# Design review: a minibinder against the Arp2/3 complex 41 kDa subunit

The target was the Arp2/3 complex 41 kDa subunit from Rhabditida, or possibly one domain of it.

Target sequence: MVQASVSPPVPHWELGIGSIACHAWNKDRTQIAVSPSNNEIHIFEKSGDCWRSIHILTEHDLLITGIDWAPDTNRIVSCSHDKNAFVWTFDPKQGQWKPELVWIRTKSGSNLCKVVTKRK

Starting binder sequence: RRRSYTALVDYDPADADPDEALALLQVRPAGAPNAPTTSVLAELRLDRPENTLTVEVPDADGRRLHPVRVTIPVPADLDGRGKEVEAVEADDQ

The predicted pose of the binder on its target:
Amino acid sequence: MVQASVSPPVPHWELGIGSIACHAWNKDRTQIAVSPSNNEIHIFEKSGDCWRSIHILTEHDLLITGIDWAPDTNRIVSCSHDKNAFVWTFDPKQGQWKPELVWIRTKSGSNLCKVVTKRK
Amino acid sequence: RRRSYTALVDYDPADADPDEALALLQVRPAGAPNAPTTSVLAELRLDRPENTLTVEVPDADGRRLHPVRVTIPVPADLDGRGKEVEAVEADDQ
Repeated sequence: MVQASVSPPVPHWELGIGSIACHAWNKDRTQIAVSPSNNEIHIFEKSGDCWRSIHILTEHDLLITGIDWAPDTNRIVSCSHDKNAFVWTFDPKQGQWKPELVWIRTKSGSNLCKVVTKRK
Repeated sequence: RRRSYTALVDYDPADADPDEALALLQVRPAGAPNAPTTSVLAELRLDRPENTLTVEVPDADGRRLHPVRVTIPVPADLDGRGKEVEAVEADDQ
């Protein structure tokens, strides 16, 4: 008789930030950007056997409604009820994400974050 | 009776390992859309029919944490975005 094995429970981590309004993974899934229903973007990174908040991006004034992480350029795009969108580029020399305001001209109810992602 | 919970599951397979996915879970008491939510990251294996984990979740008034067993079936089409999964309070041991 072949012994059936019981699969172990999967590794998991509580983020400690409550509800998440939007999120995006980086290309290799080593980091996740999350917004906890406010004007902040938290970047979590896996470090050893835990996930830790390593950056908080604070340029938006109101609720963030979308986040995308472009795998080819490693840029983050965020949009908000403040009617702004930012493209964030990581500066490895300073270890910081640098925002750049993006000017978007849409006249419809188009998803602002999707429009910016397509152009960047 | 055991308490019931809902887990909203979003996952995407990893590019480098087709048998692995990271999942974001948001777990709350069933029928209580305004109850506190526990946000959890999990490493799922896609080479098995399902994955299990136990999460400590606040009850509706936030006064107690309850262990909740979440069983996440691996769908055949790997379309795991926005899937709701029923979960139940785990037995205290």

Every structure and outcome described here was predicted, and none was measured.

## Round 1: Leu24→Ala/Glu43→Arg

In the starting binder, the first incumbent, Leu24 on strand 2 rested against target Ile20 and His23. Glu43 on strand 3 contacted target Pro11 and Trp13 and formed a salt bridge with Lys46.

Predicted binding was greatly weakened relative to the incumbent. The variant could not be placed reliably on the target. Alanine may have removed useful packing, and arginine may have repelled target Lys46, but the two effects were not separated.

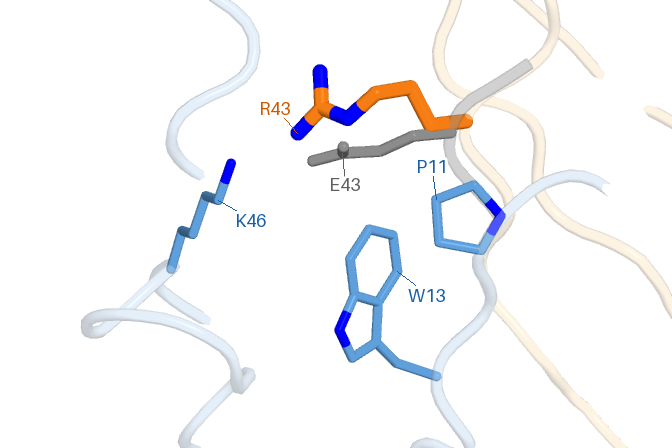
Glu43→Arg beside target Pro11, Trp13 and Lys46, with the old side chain gray, the new one orange and target residues blue. These views use one predicted model apiece and draw its polar contacts as dashes; the text goes by what most predictions agree on, which may be fewer bonds.

## Round 2: Ala14→Asp/Gln26→Met

The binder's loop residue Ala14 only grazed target Arg29. Gln26, on strand 2, lay against target Ile20 and hydrogen-bonded to its backbone.

The variant was predicted to bind far worse. Asp14 found no lasting contact, Met26 merely brushed target Ile20 and His23, and binder Asp12 lost its salt bridge to target Arg29. Methionine cannot replace the amide's hydrogen bond, which plausibly contributed, although the loop mutation may also have hurt.

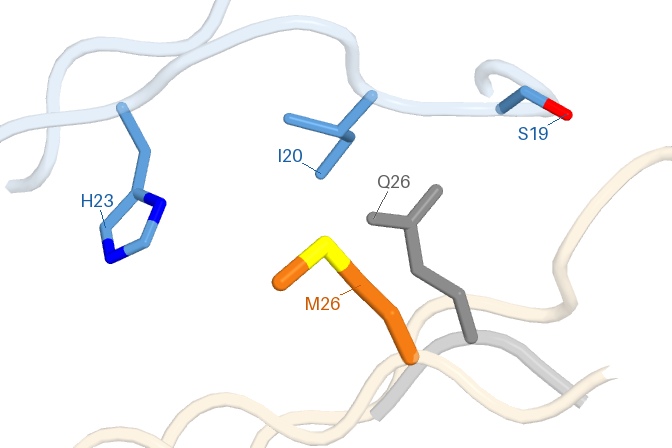
Gln26→Met with target Ser19, Ile20 and His23.

## Round 3: Ser39→Arg/Glu56→Ile

Binder Ser39, on strand 3, paired backbones with target Leu15, hydrogen-bonded to the Gly18 backbone and touched Ile20. Glu56, on strand 4, hardly reached target Glu14.

Carrying these mutations, the binder formed a much weaker modelled interaction than the incumbent. No dependable complex emerged. Arginine may have been too large for the space serine occupied beside the target loop.

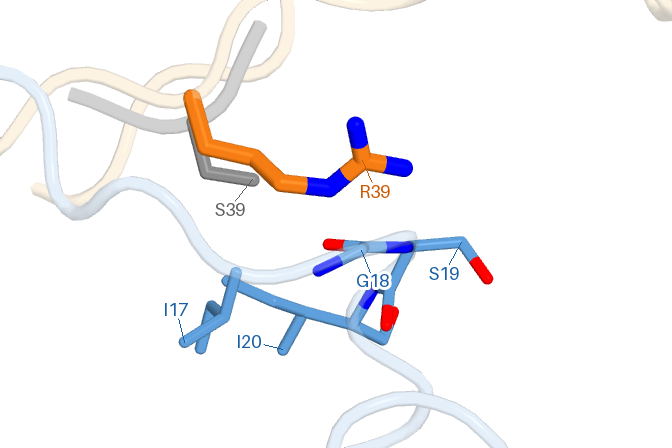
Ser39→Arg with target Ile17, Gly18, Ser19 and Ile20.

## Round 4: Thr38→Arg/Leu41→Met

On binder strand 3, Thr38 touched target Glu14. Leu41 paired backbones with target Trp13 and nestled among Leu15, Trp25, Ile32 and Trp51.

On this prediction, the pair would make binding weaker. Arg38 gained a salt bridge to target Glu14, while Met41 exchanged packing against target Trp25 for Trp13. Flexible methionine may have fitted this hydrophobic patch less well than branched leucine, though a cost from arginine could not be excluded.

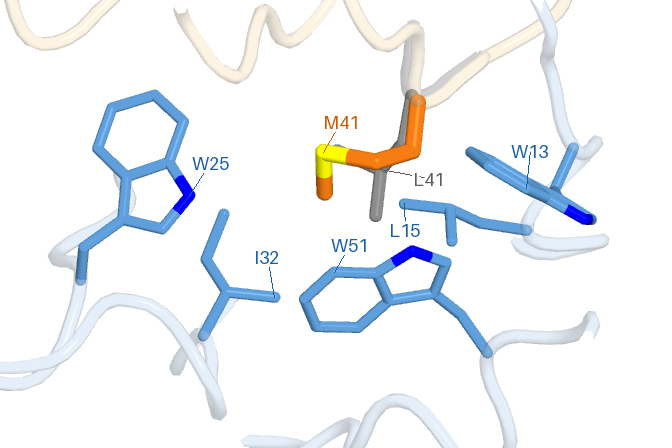
Leu41→Met with target Trp13, Leu15, Trp25, Ile32 and Trp51.

## Round 5: Asp10→Thr/Ala42→Asn

Binder Asp10, on strand 1, leaned on target His23. Ala42, on strand 3, lightly touched target Val10, Pro11 and His12.

In silico, these mutations lowered affinity sharply. The binding geometry was too uncertain to show why. Polar asparagine may have been poorly accommodated near target Val10 and Pro11, or threonine may have disturbed the His23 contact.

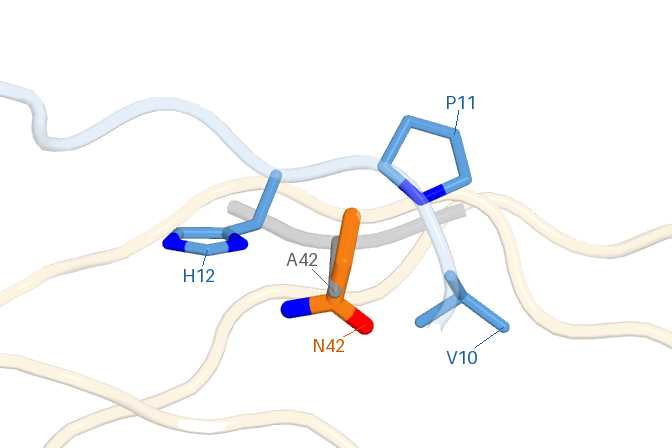
Ala42→Asn with target Val10, Pro11 and His12.

## Round 6: Glu43→Gln/Leu53→Phe

Binder Glu43 paired backbones with target Pro11, packed against Pro11 and Trp13, and bridged to Lys46. Leu53, on strand 4, covered target Val10 and His12.

The pair was predicted to improve binding, and the variant became the incumbent. Gln43 kept the backbone bond and packing, and Phe53 met the same partners as leucine. The salt bridge to target Lys46 disappeared, as did that between binder Asp12 and target Arg29, so neither appeared essential. The aromatic ring may have covered its patch better, but neither mutation was tested alone.

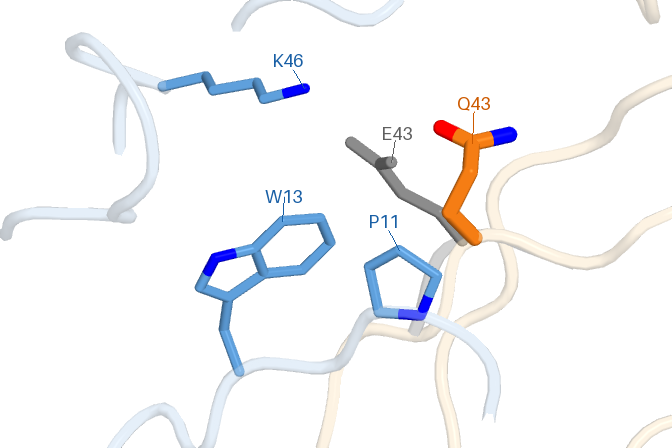
Glu43→Gln with target Pro11, Trp13 and Lys46.

## Round 7: Ser39→Gln/Thr54→Tyr

In the new incumbent, Ser39 contacted target Leu15, Gly18 and Ile20. Thr54, on strand 4, hydrogen-bonded through its backbone to target His12.

Predicted binding was essentially unchanged relative to the incumbent, which was retained. Gln39 added a hydrogen bond to the target Ile17 backbone and packing against Gly18 and Ser19, while Tyr54 reached target Pro9. The extra contacts brought no evident benefit, perhaps because ordering longer side chains has a cost.

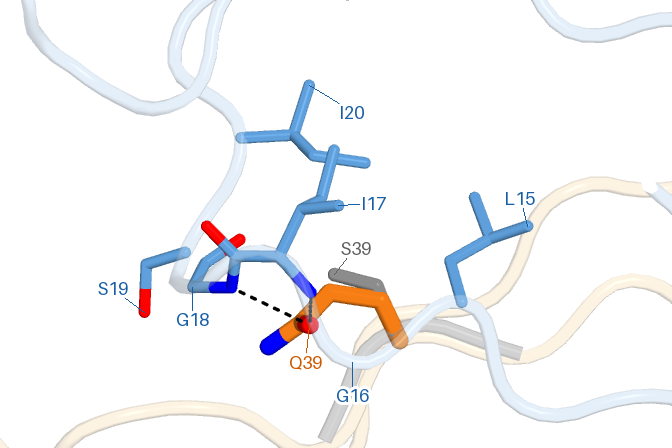
Ser39→Gln with the target loop from Leu15 to Ile20.

## Round 8: Ala35→Gln/Ala42→Ile

Ala35, in a binder loop, had no regular partner on the target. Ala42 just skimmed target Pro11 and His12.

This variant was expected to bind far worse. Gln35 remained unengaged, while Ile42 packed against target Val10 and His12. The backbone bond between binder Thr52 and target Val10 was lost. Isoleucine may have crowded the neighbouring backbones, although the contacts alone did not explain so large a drop.

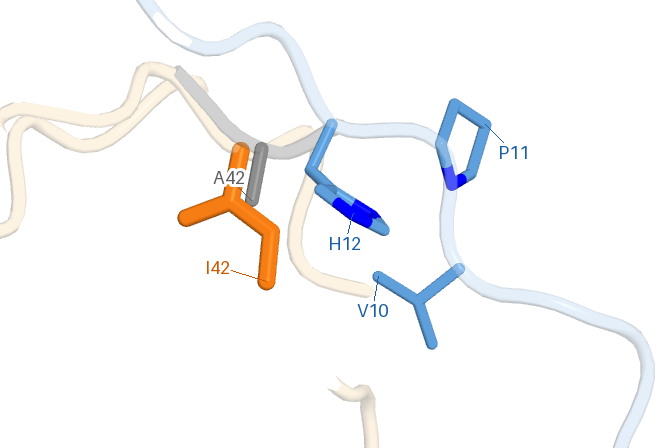
Ala42→Ile with target Val10, Pro11 and His12.

## Round 9: Leu24→Tyr/Val40→Ile

Binder Leu24 sat against target Ile20 and His23, and Val40, on strand 3, against target His12.

With both mutations, the computed interaction was much weaker than the incumbent's. Tyr24 additionally reached target Trp25 and Ile32, and Ile40 stayed on His12. However, binder Gln26 lost its packing against target Ile20, and binder Ser39 lost its bond to target Gly18. The added bulk may have displaced these neighbours.

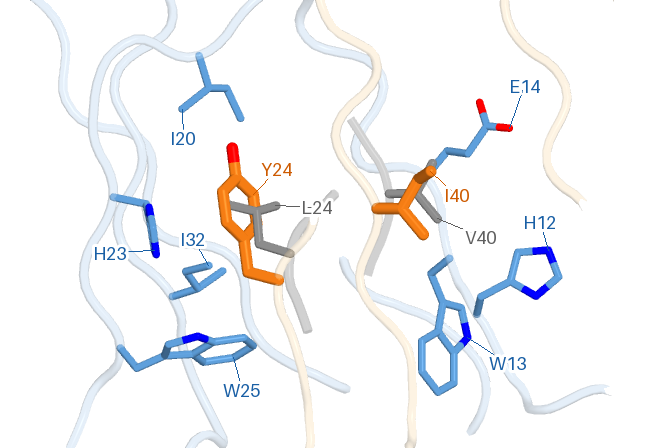
Leu24→Tyr/Val40→Ile with target His12, Trp13, Glu14, Ile20, His23, Trp25 and Ile32.

## Round 10: Asp15→Tyr/Glu56→Asp

Asp15, in a binder loop, formed a salt bridge with target Arg29. Glu56 made only glancing contact with target Glu14.

On this prediction, the mutations would make binding little different, and the incumbent stayed. Tyr15 lay against target Arg29, binder Asp12 took over the salt bridge, and Asp56 remained marginal. One acidic loop residue apparently could stand in for the other.

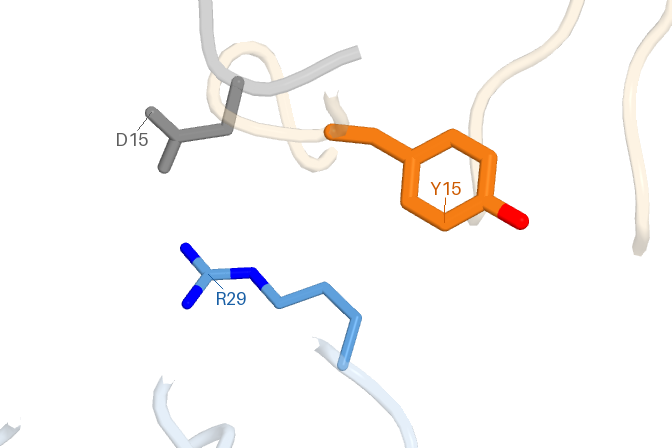
Asp15→Tyr with target Arg29.

## Round 11: Leu41→Phe/Phe53→Leu

Binder Leu41 sat among target Leu15, Trp25 and Trp51, while Phe53 covered target Val10 and His12.

In silico, affinity fell steeply, and no trustworthy binding arrangement was found. Leucine at position 53 had supported an interface in the starting design, so suspicion fell mainly on Phe41, whose rigid ring may not have fitted the hydrophobic patch. The reversion could have added to the loss.

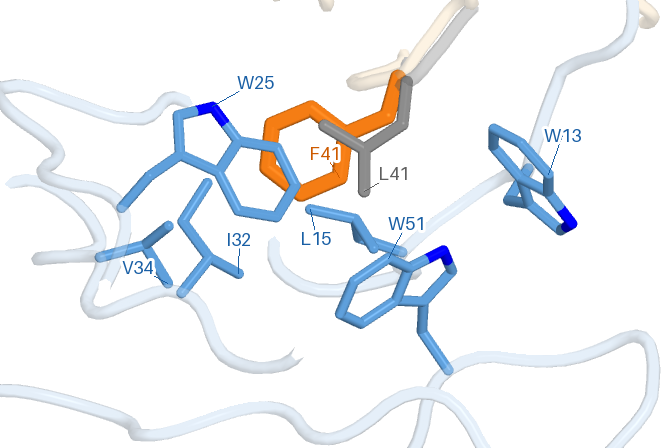
Leu41→Phe with target Trp13, Leu15, Trp25, Ile32, Val34 and Trp51.

## Round 12: Asp15→Asn/Ala42→Glu

Binder Asp15 paired its charge with target Arg29, and Ala42 lay at the edge of target Pro11 and His12.

These mutations were predicted to impair binding severely. The model could not settle on a complex. Since the charge at position 15 had been dispensable in round 10, the likelier cause was glutamate, a long, charged side chain close to the paired backbones.

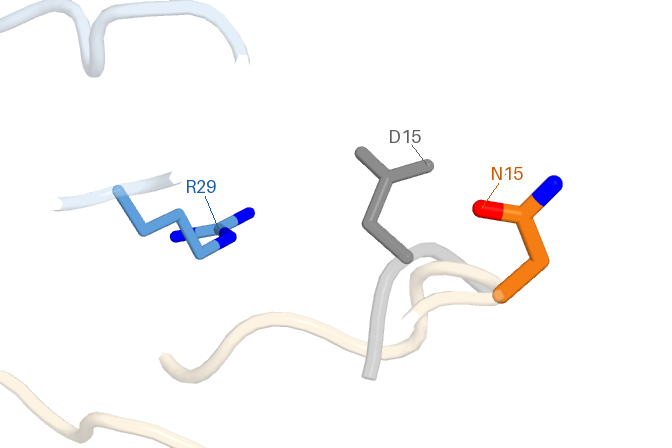
Asp15→Asn with target Arg29, the variant superimposed on the earlier design's pose.

## Round 13: Asp15→Tyr/Arg48→Leu

Both positions lay in binder loops. Asp15 bridged to target Arg29, and Arg48 brushed target Ser7 and Pro8.

Predicted binding was about unchanged relative to the incumbent, so neither mutation was kept. Tyr15 again rested on target Arg29 while binder Asp12 supplied the salt bridge. Leu48 made no persistent contact, suggesting that the arginine it replaced had contributed little.

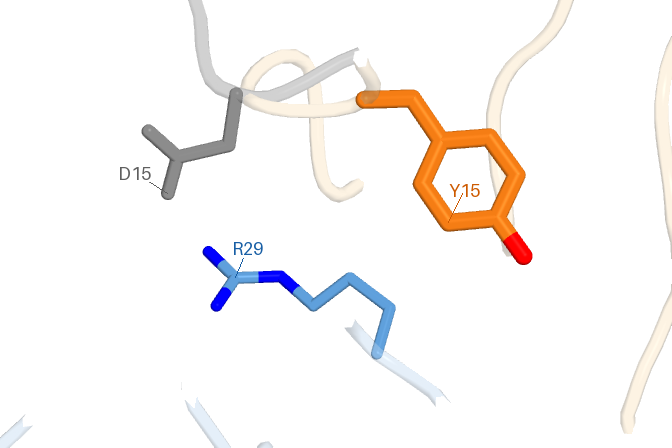
Asp15→Tyr with target Arg29, the old binder superimposed on the new pose.

## Round 14: Asp10→Thr/Ser39→Phe

Binder Asp10 touched target His23, and Ser39 was tucked against target Leu15, Gly18 and Ile20.

The variant was predicted to bind far worse, and its placement was unreliable. Phenylalanine is bulky and offers no side-chain hydrogen bond, unlike serine or the tolerated glutamine. Yet Asp10→Thr had also featured in the large loss of round 5, so either mutation could have been responsible.

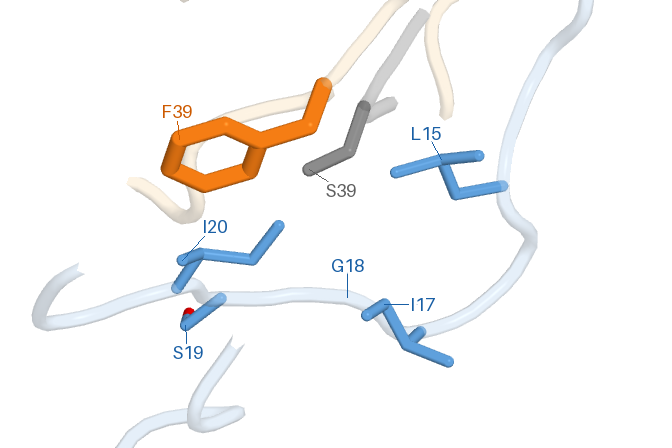
Ser39→Phe with target Leu15, Ile17, Gly18, Ser19 and Ile20.

## Round 15: Asp15→Ala/Thr37→Val

Binder Asp15 held the salt bridge to target Arg29. Thr37, in the loop before strand 3, touched and hydrogen-bonded to target Ser19.

Carrying this pair, the binder formed a stronger modelled interaction and became the incumbent. Val37 packed against target Gly18 and Ser19. Ala15 had no stable contact, but binder Asp12 regained its bridge to target Arg29 and packed against it and Trp25. Valine, shaped like threonine but easier to desolvate, may have helped, as may the new Asp12 contacts.

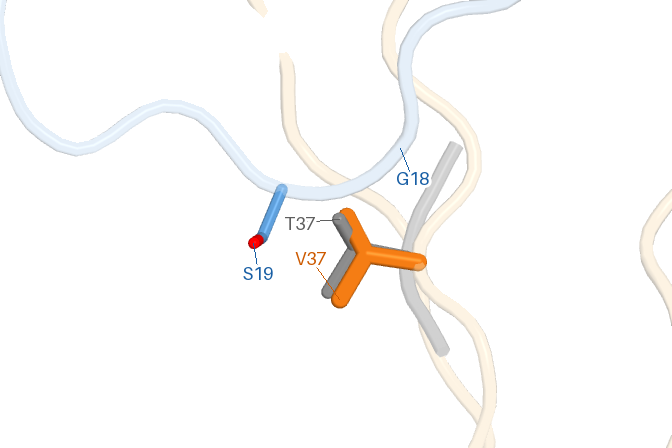
Thr37→Val with target Gly18 and Ser19.

## Round 16: Pro13→Ala/Ala42→Val

The binder's loop residue Pro13 had no consistent target contact. Ala42 grazed target Pro11, His12 and Trp13.

On this prediction, the pair would make binding stronger, and both mutations were kept. Ala13 stayed unengaged, and Val42 only lightly touched target Val10, Pro11 and His12. Binder Arg45 gained a bond to the target Pro9 backbone and packing against Pro11, while binder Thr52 lost its bond to target Val10. Valine may have favoured the strand conformation with less crowding than isoleucine, or removing proline may have relaxed the loop.

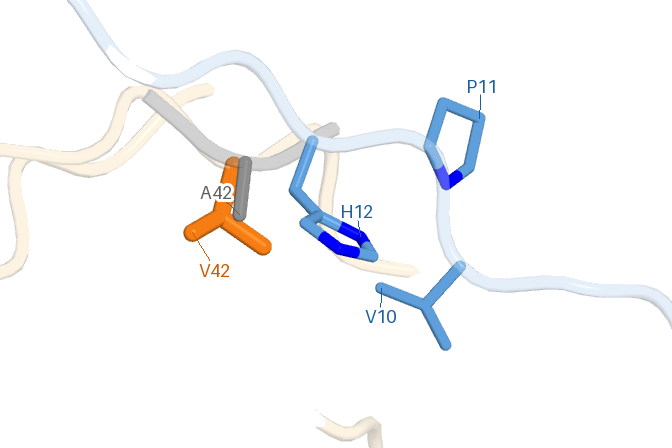
Ala42→Val with target Val10, Pro11 and His12.

## The final design

The best design carried Pro13→Ala/Asp15→Ala/Thr37→Val/Ala42→Val/Glu43→Gln/Leu53→Phe. It was predicted to bind far better than the start, with a confidently modelled interface.

Final binder sequence: RRRSYTALVDYDAAAADPDEALALLQVRPAGAPNAPVTSVLVQLRLDRPENTFTVEVPDADGRRLHPVRVTIPVPADLDGRGKEVEAVEADDQ

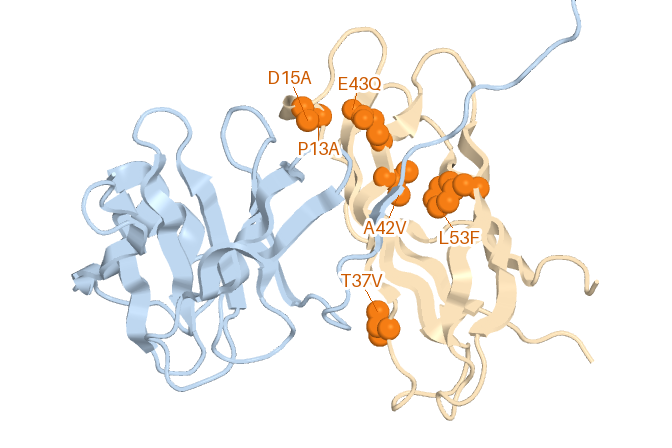
The final complex, with the target pale blue, the binder pale orange and side chains differing from the start as orange spheres.

## What this target wants from a binder

The predictions favoured a binder strand whose positions 39, 41 and 43 paired backbones with target Leu15, Trp13 and Pro11. Position 41 did best as leucine, packed among target Leu15, Trp25, Ile32 and Trp51. Position 39 suited a neutral hydrogen-bonding residue, serine or glutamine, and position 42 a small nonpolar one, alanine or valine. Glutamine served at 43 without a salt bridge.

Around that strand, the favoured binder kept Leu24 and Gln26 against target Ile20, Asp10 against target His23, and an acidic loop residue near target Arg29. It also placed nonpolar Val37 on target Gly18 and Ser19, and Phe53 over target Val10 and His12.

The predictions argued against arginine or phenylalanine at binder position 39, methionine or phenylalanine at 41, and asparagine, glutamate or isoleucine at 42. They also disfavoured variants with alanine or tyrosine at 24, methionine at 26, threonine at 10 or arginine at 43. Because mutations always came in pairs, each preference remained an inference. Overall, the predicted gains came from modest substitutions, and extra contacts from larger side chains did not reliably help.